How does a small protein grip a surface where greasy and charged side chains lie side by side? Leucine and valine gain from being shielded from water, while a buried charge is costly unless it finds a partner. That is the problem posed by this largely helical target, a type II toxin-antitoxin system ParD family antitoxin from the DPANN group.

The target sequence is: MNVILKGHAKAVAENMVRFGYVNTQSEAIRMALTTFAKTQMTEEQLVQMKLDWIDEQVKLGKRRVLNSEQALGKYAKLLKHEAKIESK

The starting 93-residue minibinder is: SLSLEELLENADMVARYLFKWSRKWRALKAKGKKSKKEEKEIKILIEEIRMEFMQLMELLKAAEKKPGKSPEQKLMIRLYRKYAQKIIKEVNN

Folding the sequences together gives this model.
Amino acid sequence: MNVILKGHAKAVAENMVRFGYVNTQSEAIRMALTTFAKTQMTEEQLVQMKLDWIDEQVKLGKRRVLNSEQALGKYAKLLKHEAKIESK
Amino acid sequence: SLSLEELLENADMVARYLFKWSRKWRALKAKGKKSKKEEKEIKILIEEIRMEFMQLMELLKAAEKKPGKSPEQKLMIRLYRKYAQKIIKEVNN
């Protein structure tokens, strides 16, 4: 992702590098976004965003999809011959 | 053994199912009157949630032992654990 910073945001990113918090402006941007997410977003928002991003990667064919049985791992055999909850 | 990346990829997918089933369970639980089929479905969802919780906890425990985690990866592990624990407490009540 290419980001063009201007004004105060550019100055902050440049000084983050100058003062030794990060090695590059890209790292400065990443650190700033991570800090915002950690301090300003709710935990539910963070989890929802991560899961939405994963769903998008699956749709694009960039991530392998586990079926329900694979996701259960060694616990898959604990579901007896009950009606399945897989409706979709 | 699985690498850190493989462990976290599996954790992502298990968390997807855990979150999906927890939402479905909450929706059914919130209904006033439930059919026999819906009550059976609730019991099945509870078992599925419990199994995915156990699998997720194992994956997160294994991932926590791996070195070289980024701040983003550490945050994700913490949030998956915390959110999963909230779900299982709700289900067990």

No affinity experiments support what follows; structures and outcomes alike are computed predictions. Each step makes replacements in the best binder so far, called the parent sequence, and is compared with it.

## Step 1: Larger rings

What does D12->W + Q55->Y do? It is predicted to be deleterious. Binder D12, on helix 1, forms salt bridges with target K50 and R63, while Q55, on helix 2, rests against target L72 and Y75. Lost charge or added bulk could be responsible, but the variant cannot be placed reliably on the target.

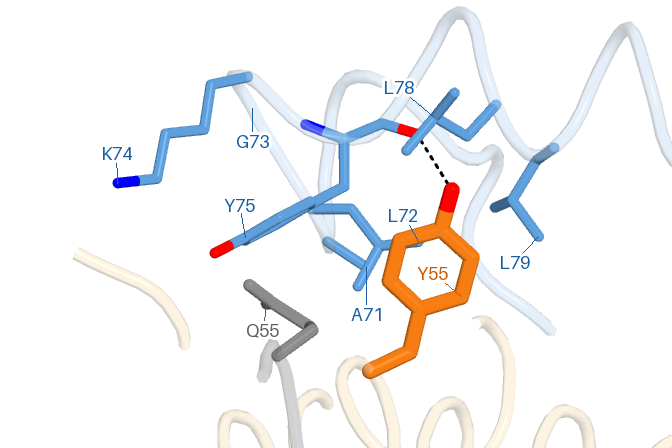
Q55->Y near target L72 and Y75, with the old side chain gray, the new one orange and target residues blue. The close-ups each come from a single predicted structure, whose polar contacts are dashed; only those that persist from model to model count as bonds in the text.

## Step 2: Nonpolar groups near a lysine

How about D12->L + M76->F? The result is expected to be a weaker binder. Leucine is close to aspartate in size but cannot pair with target K50 or R63. On helix 3, phenylalanine replaces a flexible methionine that lies against target K50. With the new geometry uncertain, either could be the cause.

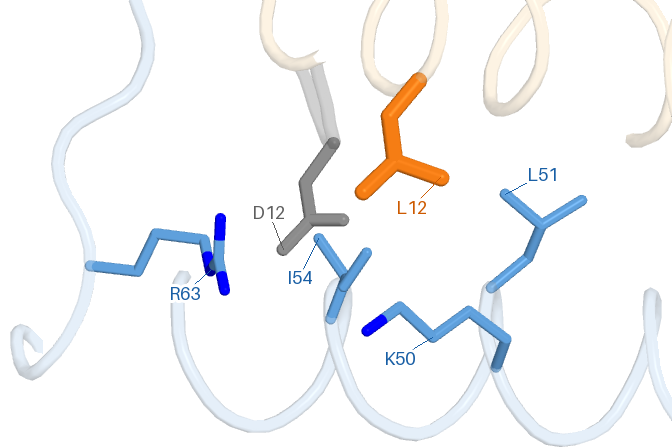
D12->L beside target K50, I54 and R63.

## Step 3: Neighbors on helix 1

Where does R16->Q + Y17->L lead? Toward weaker predicted binding. Binder R16 pairs with target D55, and Y17 hydrogen-bonds to the backbone of target L66 while covering N67, S68 and A71. No dependable complex emerges, though the chemistry is suggestive: glutamine lacks the charge, and leucine lacks both ring and hydroxyl.

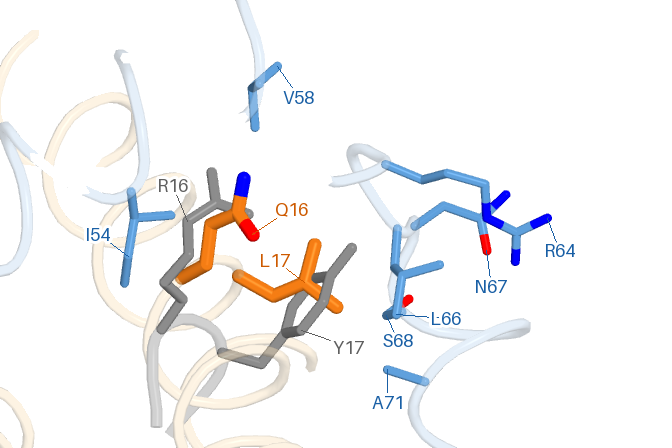
R16->Q + Y17->L near target I54, L66, S68 and A71.

## Step 4: Glutamates on helix 2

What follows from E48->W + E52->R? The pair is predicted to be neutral, so the parent sequence stays. Binder E48 only grazes the target, and E52 leans on target L72. Neither has a salt bridge to lose, which may explain the tolerance, although the new side chains' positions are unresolved.

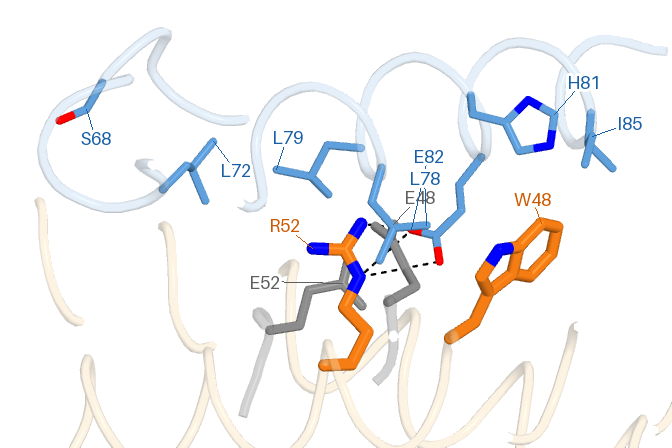
E48->W + E52->R near target S68, L72 and L79.

## Step 5: A longer acid and an indole

How does D12->E + M51->W fare? It is expected to give a weaker binder. Glutamate keeps the charge facing target K50 and R63 but extends it farther. Tryptophan may fit poorly where binder M51 nestles among target Y75, L78 and L79. No trustworthy structure distinguishes these possibilities.

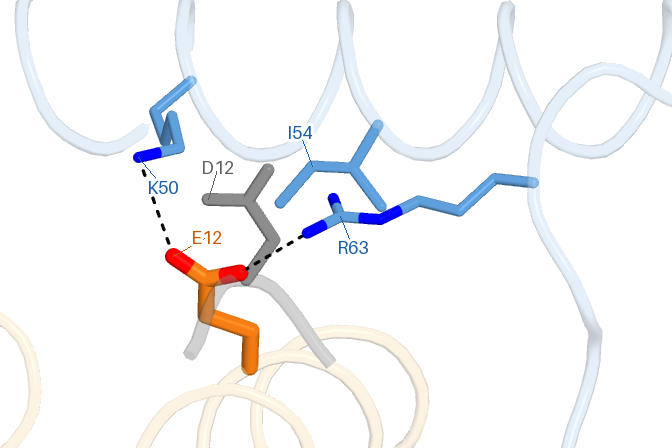
D12->E beside target K50, I54 and R63.

## Step 6: Serine at position 16

What does R16->S do alone? The prediction is deleterious. Serine is short and uncharged, so it cannot reproduce arginine's salt bridge with target D55. The variant's placement is uncertain, but losing that pairing would fit both this result and step 3.

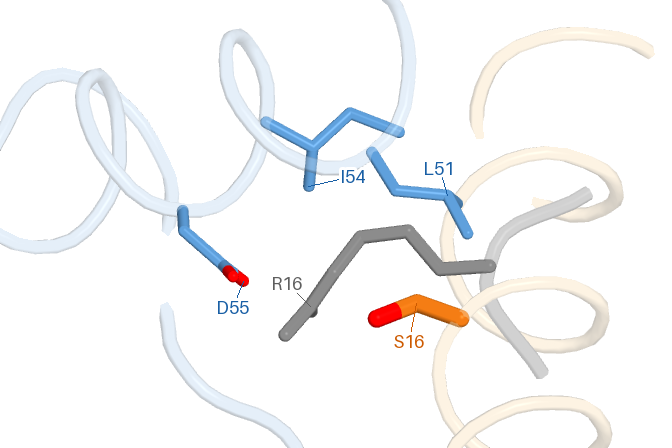
R16->S near target L51, I54 and D55.

## Step 7: Charges on separate helices

And E58->W + R78->N? Weaker binding is expected. Binder E58 pairs with target K74 and hydrogen-bonds to target Y75, while R78 pairs with target E43. Removing these complementary charges is a plausible cause, though the new contacts cannot be assigned.

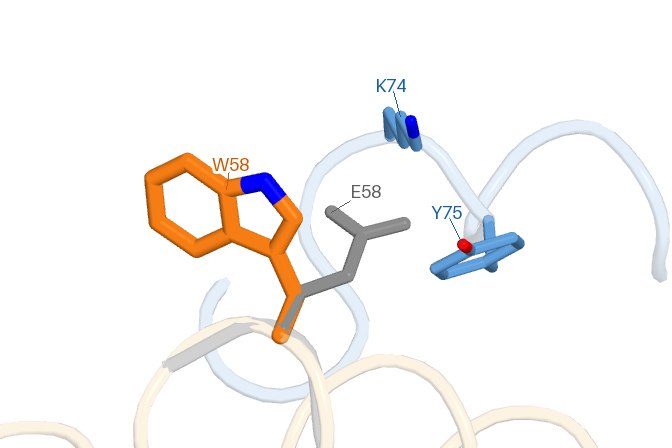
E58->W, superimposed on the parent's pose, beside target K74 and Y75.

## Step 8: A reversed charge and a shorter acid

What comes of E9->R + E72->D? This pair is predicted to be deleterious. Binder E9 brushes target R63, and E72 has no lasting target contact. Arginine at position 9 might be repelled by target R63, but without a settled structure the contacts explain little.

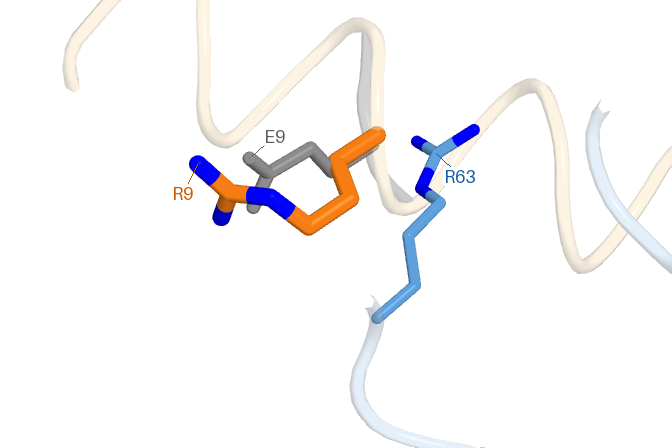
E9->R, superimposed on the parent's pose, near target R63.

## Step 9: Isoleucine at position 47

What happens with E47->I? It is predicted to be strongly beneficial, and the variant becomes the parent sequence. On helix 2, the glutamate hardly reaches target L79; isoleucine settles against target L79, E82 and E86. The likely reason is that it removes a negative charge near the target's acids while offering a nonpolar surface to the leucine and the glutamates' carbon stems.

Elsewhere, binder K43 meets target E86 and binder Q55 gains a hydrogen bond to the backbone of target A71. Binder D12 loses its salt bridge with target K50.

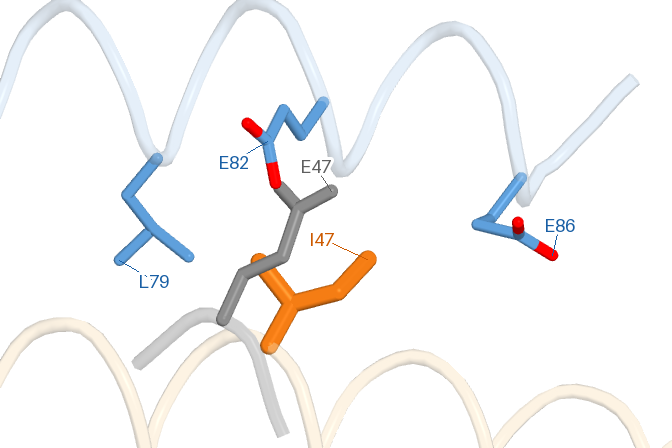
E47->I among target L79, E82 and E86.

## Step 10: Around a target tyrosine

How does the new parent sequence respond to M54->F + Q55->I? It is expected to become a much weaker binder. Both original residues lie against target Y75, and isoleucine's side chain cannot replace glutamine's hydrogen bond to target A71. Stiffer shapes may also crowd this patch, although no reliable arrangement confirms it.

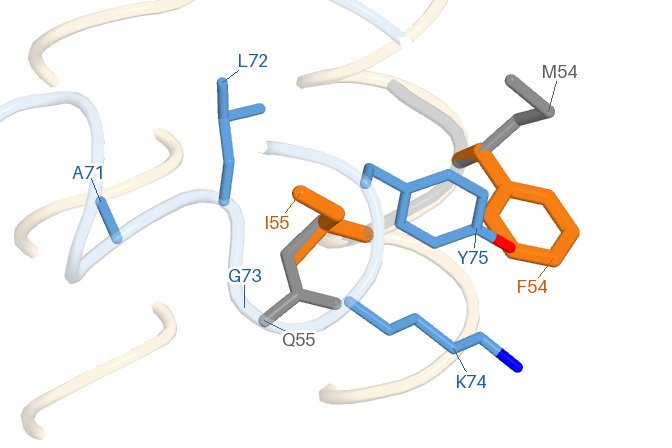
M54->F + Q55->I, superimposed on the parent's pose, near target A71, L72 and Y75.

## Step 11: Smaller side chains

What is the effect of D12->S + E48->A? A strongly deleterious one, by prediction. In the parent sequence, D12 touches target I54 and pairs with target R63, while E48 now rests on target L79. Trimming them probably sacrifices charge pairing and surface contact, but the resulting complex is poorly defined.

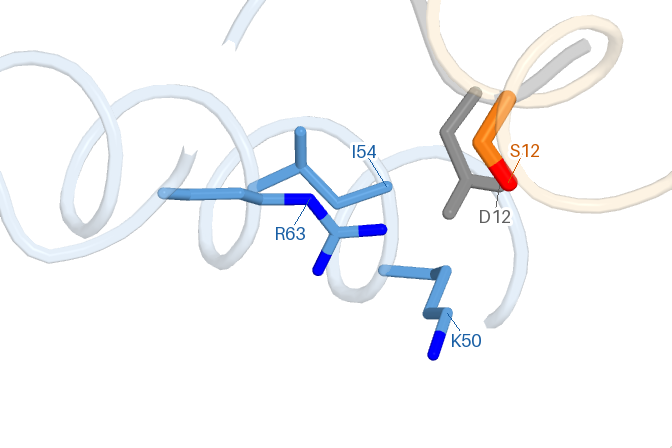
D12->S near target K50, I54 and R63.

## Step 12: Positions 51 and 86

What would you expect of M51->R + K86->Y? Predicted binding falls sharply. Binder K86 scarcely meets target E44, whereas M51 sits among target Y75, L78 and L79. Burying a charge there is the likelier problem, though the replacements are not separated and the new pose is doubtful.

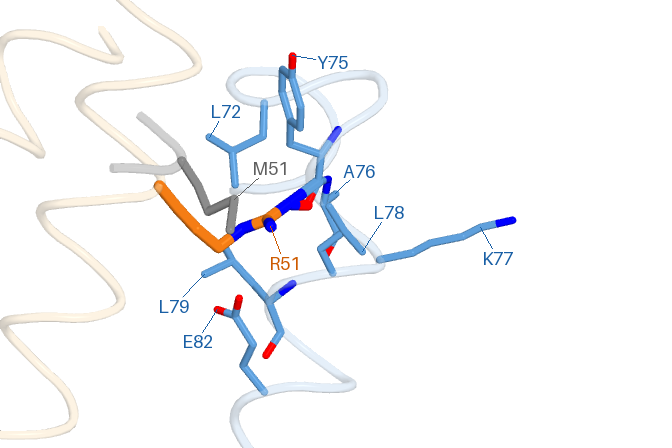
M51->R near target Y75, L78 and L79.

## Step 13: Positions 10 and 43

Which way does N10->Y + K43->H go? The variant is expected to be a far weaker binder. Binder N10 hydrogen-bonds to target R64, and K43 lies along target E86. Rings may be unable to reproduce those contacts, but where they end up is unclear.

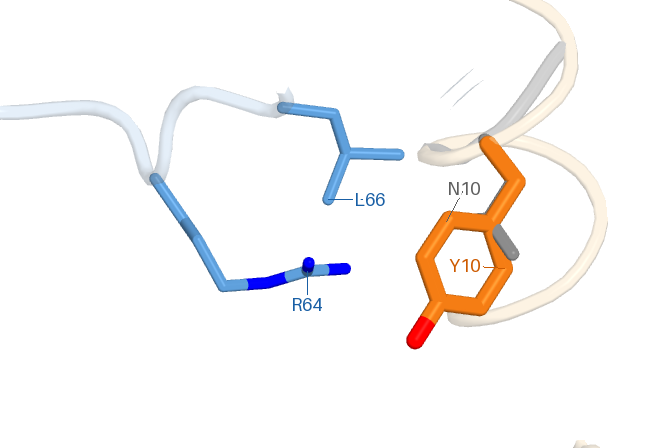
N10->Y, superimposed on the parent's pose, near target R64 and L66.

## Step 14: Exchanging rings and charges

What about E9->F + F19->R? The pair is predicted to be strongly beneficial and is carried forward. Binder E9, by now paired with target R64, gives way to a ring that lies across target loop residues R64, V65 and L66.

Binder F19 rests on target Q48 and L51. Arginine keeps the L51 contact, hydrogen-bonds to both backbones and the Q48 side chain, and forms salt bridges with target D52 and D55. Its carbon stem and charged tip appear well suited to a leucine bordered by acids. Binder Y80 also meets target L51, and binder R78 pairs with target E43. Neither replacement can be credited alone.

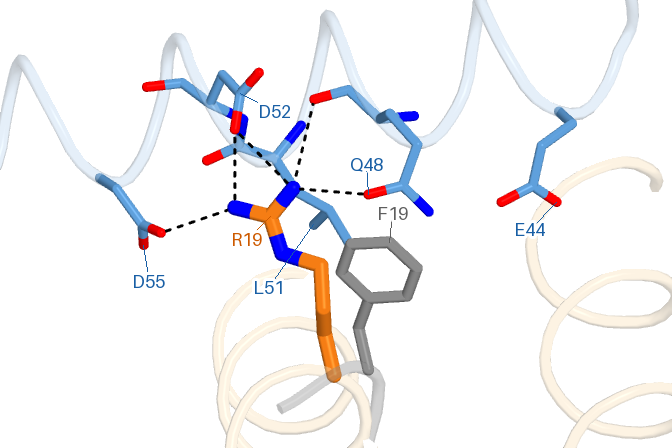
F19->R among target Q48, L51, D52 and D55.

## Step 15: Alanine and tyrosine

How does E52->A + R78->Y compare? It is expected to make a stronger binder, which becomes the parent sequence. Alanine largely withdraws from target L72, while binder W21 gains contact with target S68 and L72, perhaps using the vacated room. Tyrosine trades the salt bridge with target E43 for a hydrogen bond and close packing.

Binder R19 loses its backbone hydrogen bonds and F9 leaves target V65, so the net gain has no single clear source.

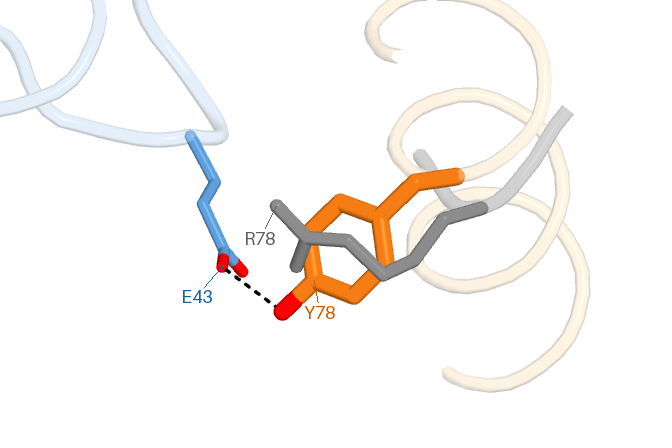
R78->Y beside target E43.

## Step 16: Tyrosines on helix 3

What changes with Y78->M + Y83->F? The predicted effect is neutral, and the pair is not kept. Phenylalanine covers target V47 and L51 just as tyrosine does. Methionine loses the hydrogen bond and most contact with target E43, though binder K82 now touches that residue. Neither hydroxyl seems essential, unless opposing effects cancel.

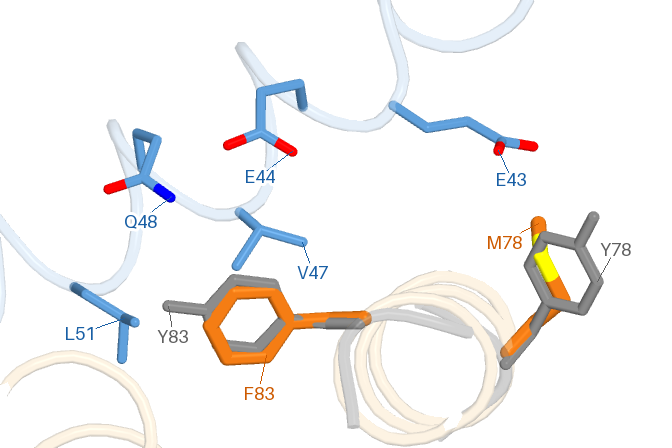
Y78->M + Y83->F near target E43, V47 and L51.

## Step 17: Positions 14 and 80

What does V14->L + Y80->D bring? It is predicted to be deleterious and is set aside. Leucine keeps valine's contact with target A71 and adds L72, while aspartate exchanges tyrosine's packing on target L51 for a salt bridge with target K50. However, binder W21 and M51 lose contact with target L72, and binder Q55 loses its backbone hydrogen bond. The new contacts may displace more useful ones.

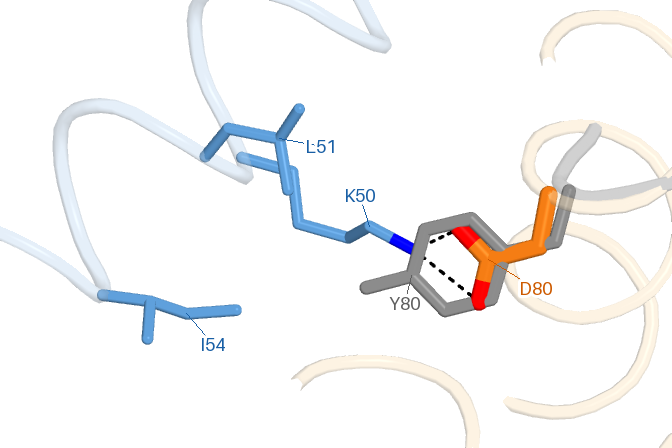
Y80->D near target K50, L51 and I54.

## What the target asks of a binder

The best design comes from step 15. It carries E9->F + F19->R + E47->I + E52->A + R78->Y and is expected to be a much stronger binder than the start, with a confidently modelled interface.

Its sequence is: SLSLEELLFNADMVARYLRKWSRKWRALKAKGKKSKKEEKEIKILIIEIRMAFMQLMELLKAAEKKPGKSPEQKLMIYLYRKYAQKIIKEVNN

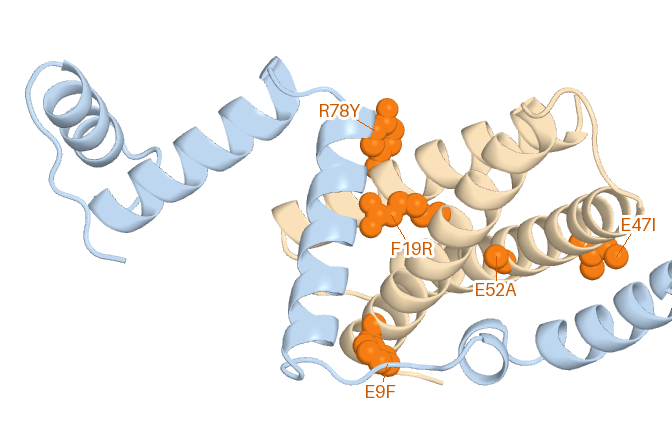
The final complex, with the target pale blue, the binder pale orange and side chains that differ from the start as orange spheres.

On binder helix 1, the predictions favor matched charges: D12 facing target R63, R16 facing target D55, and R19 facing target D52 and D55. The binder's aromatic F9 and Y17 lie along the target loop around L66.

On helix 2, they favor nonpolar I47, the only gain traced to a single replacement, along with flexible M51 and M54 against target Y75 and the hydrogen-bonding binder residues Q55 and E58. On helix 3, they favor rings at positions 80 and 83 against target L51, while position 78 appears more tolerant.

They argue against an acid at binder position 47 and against shortening R16. More tentatively, since the evidence comes from pairs, they discourage replacing D12, putting charge or bulk at position 51, or trading the ring at position 80 for an acid.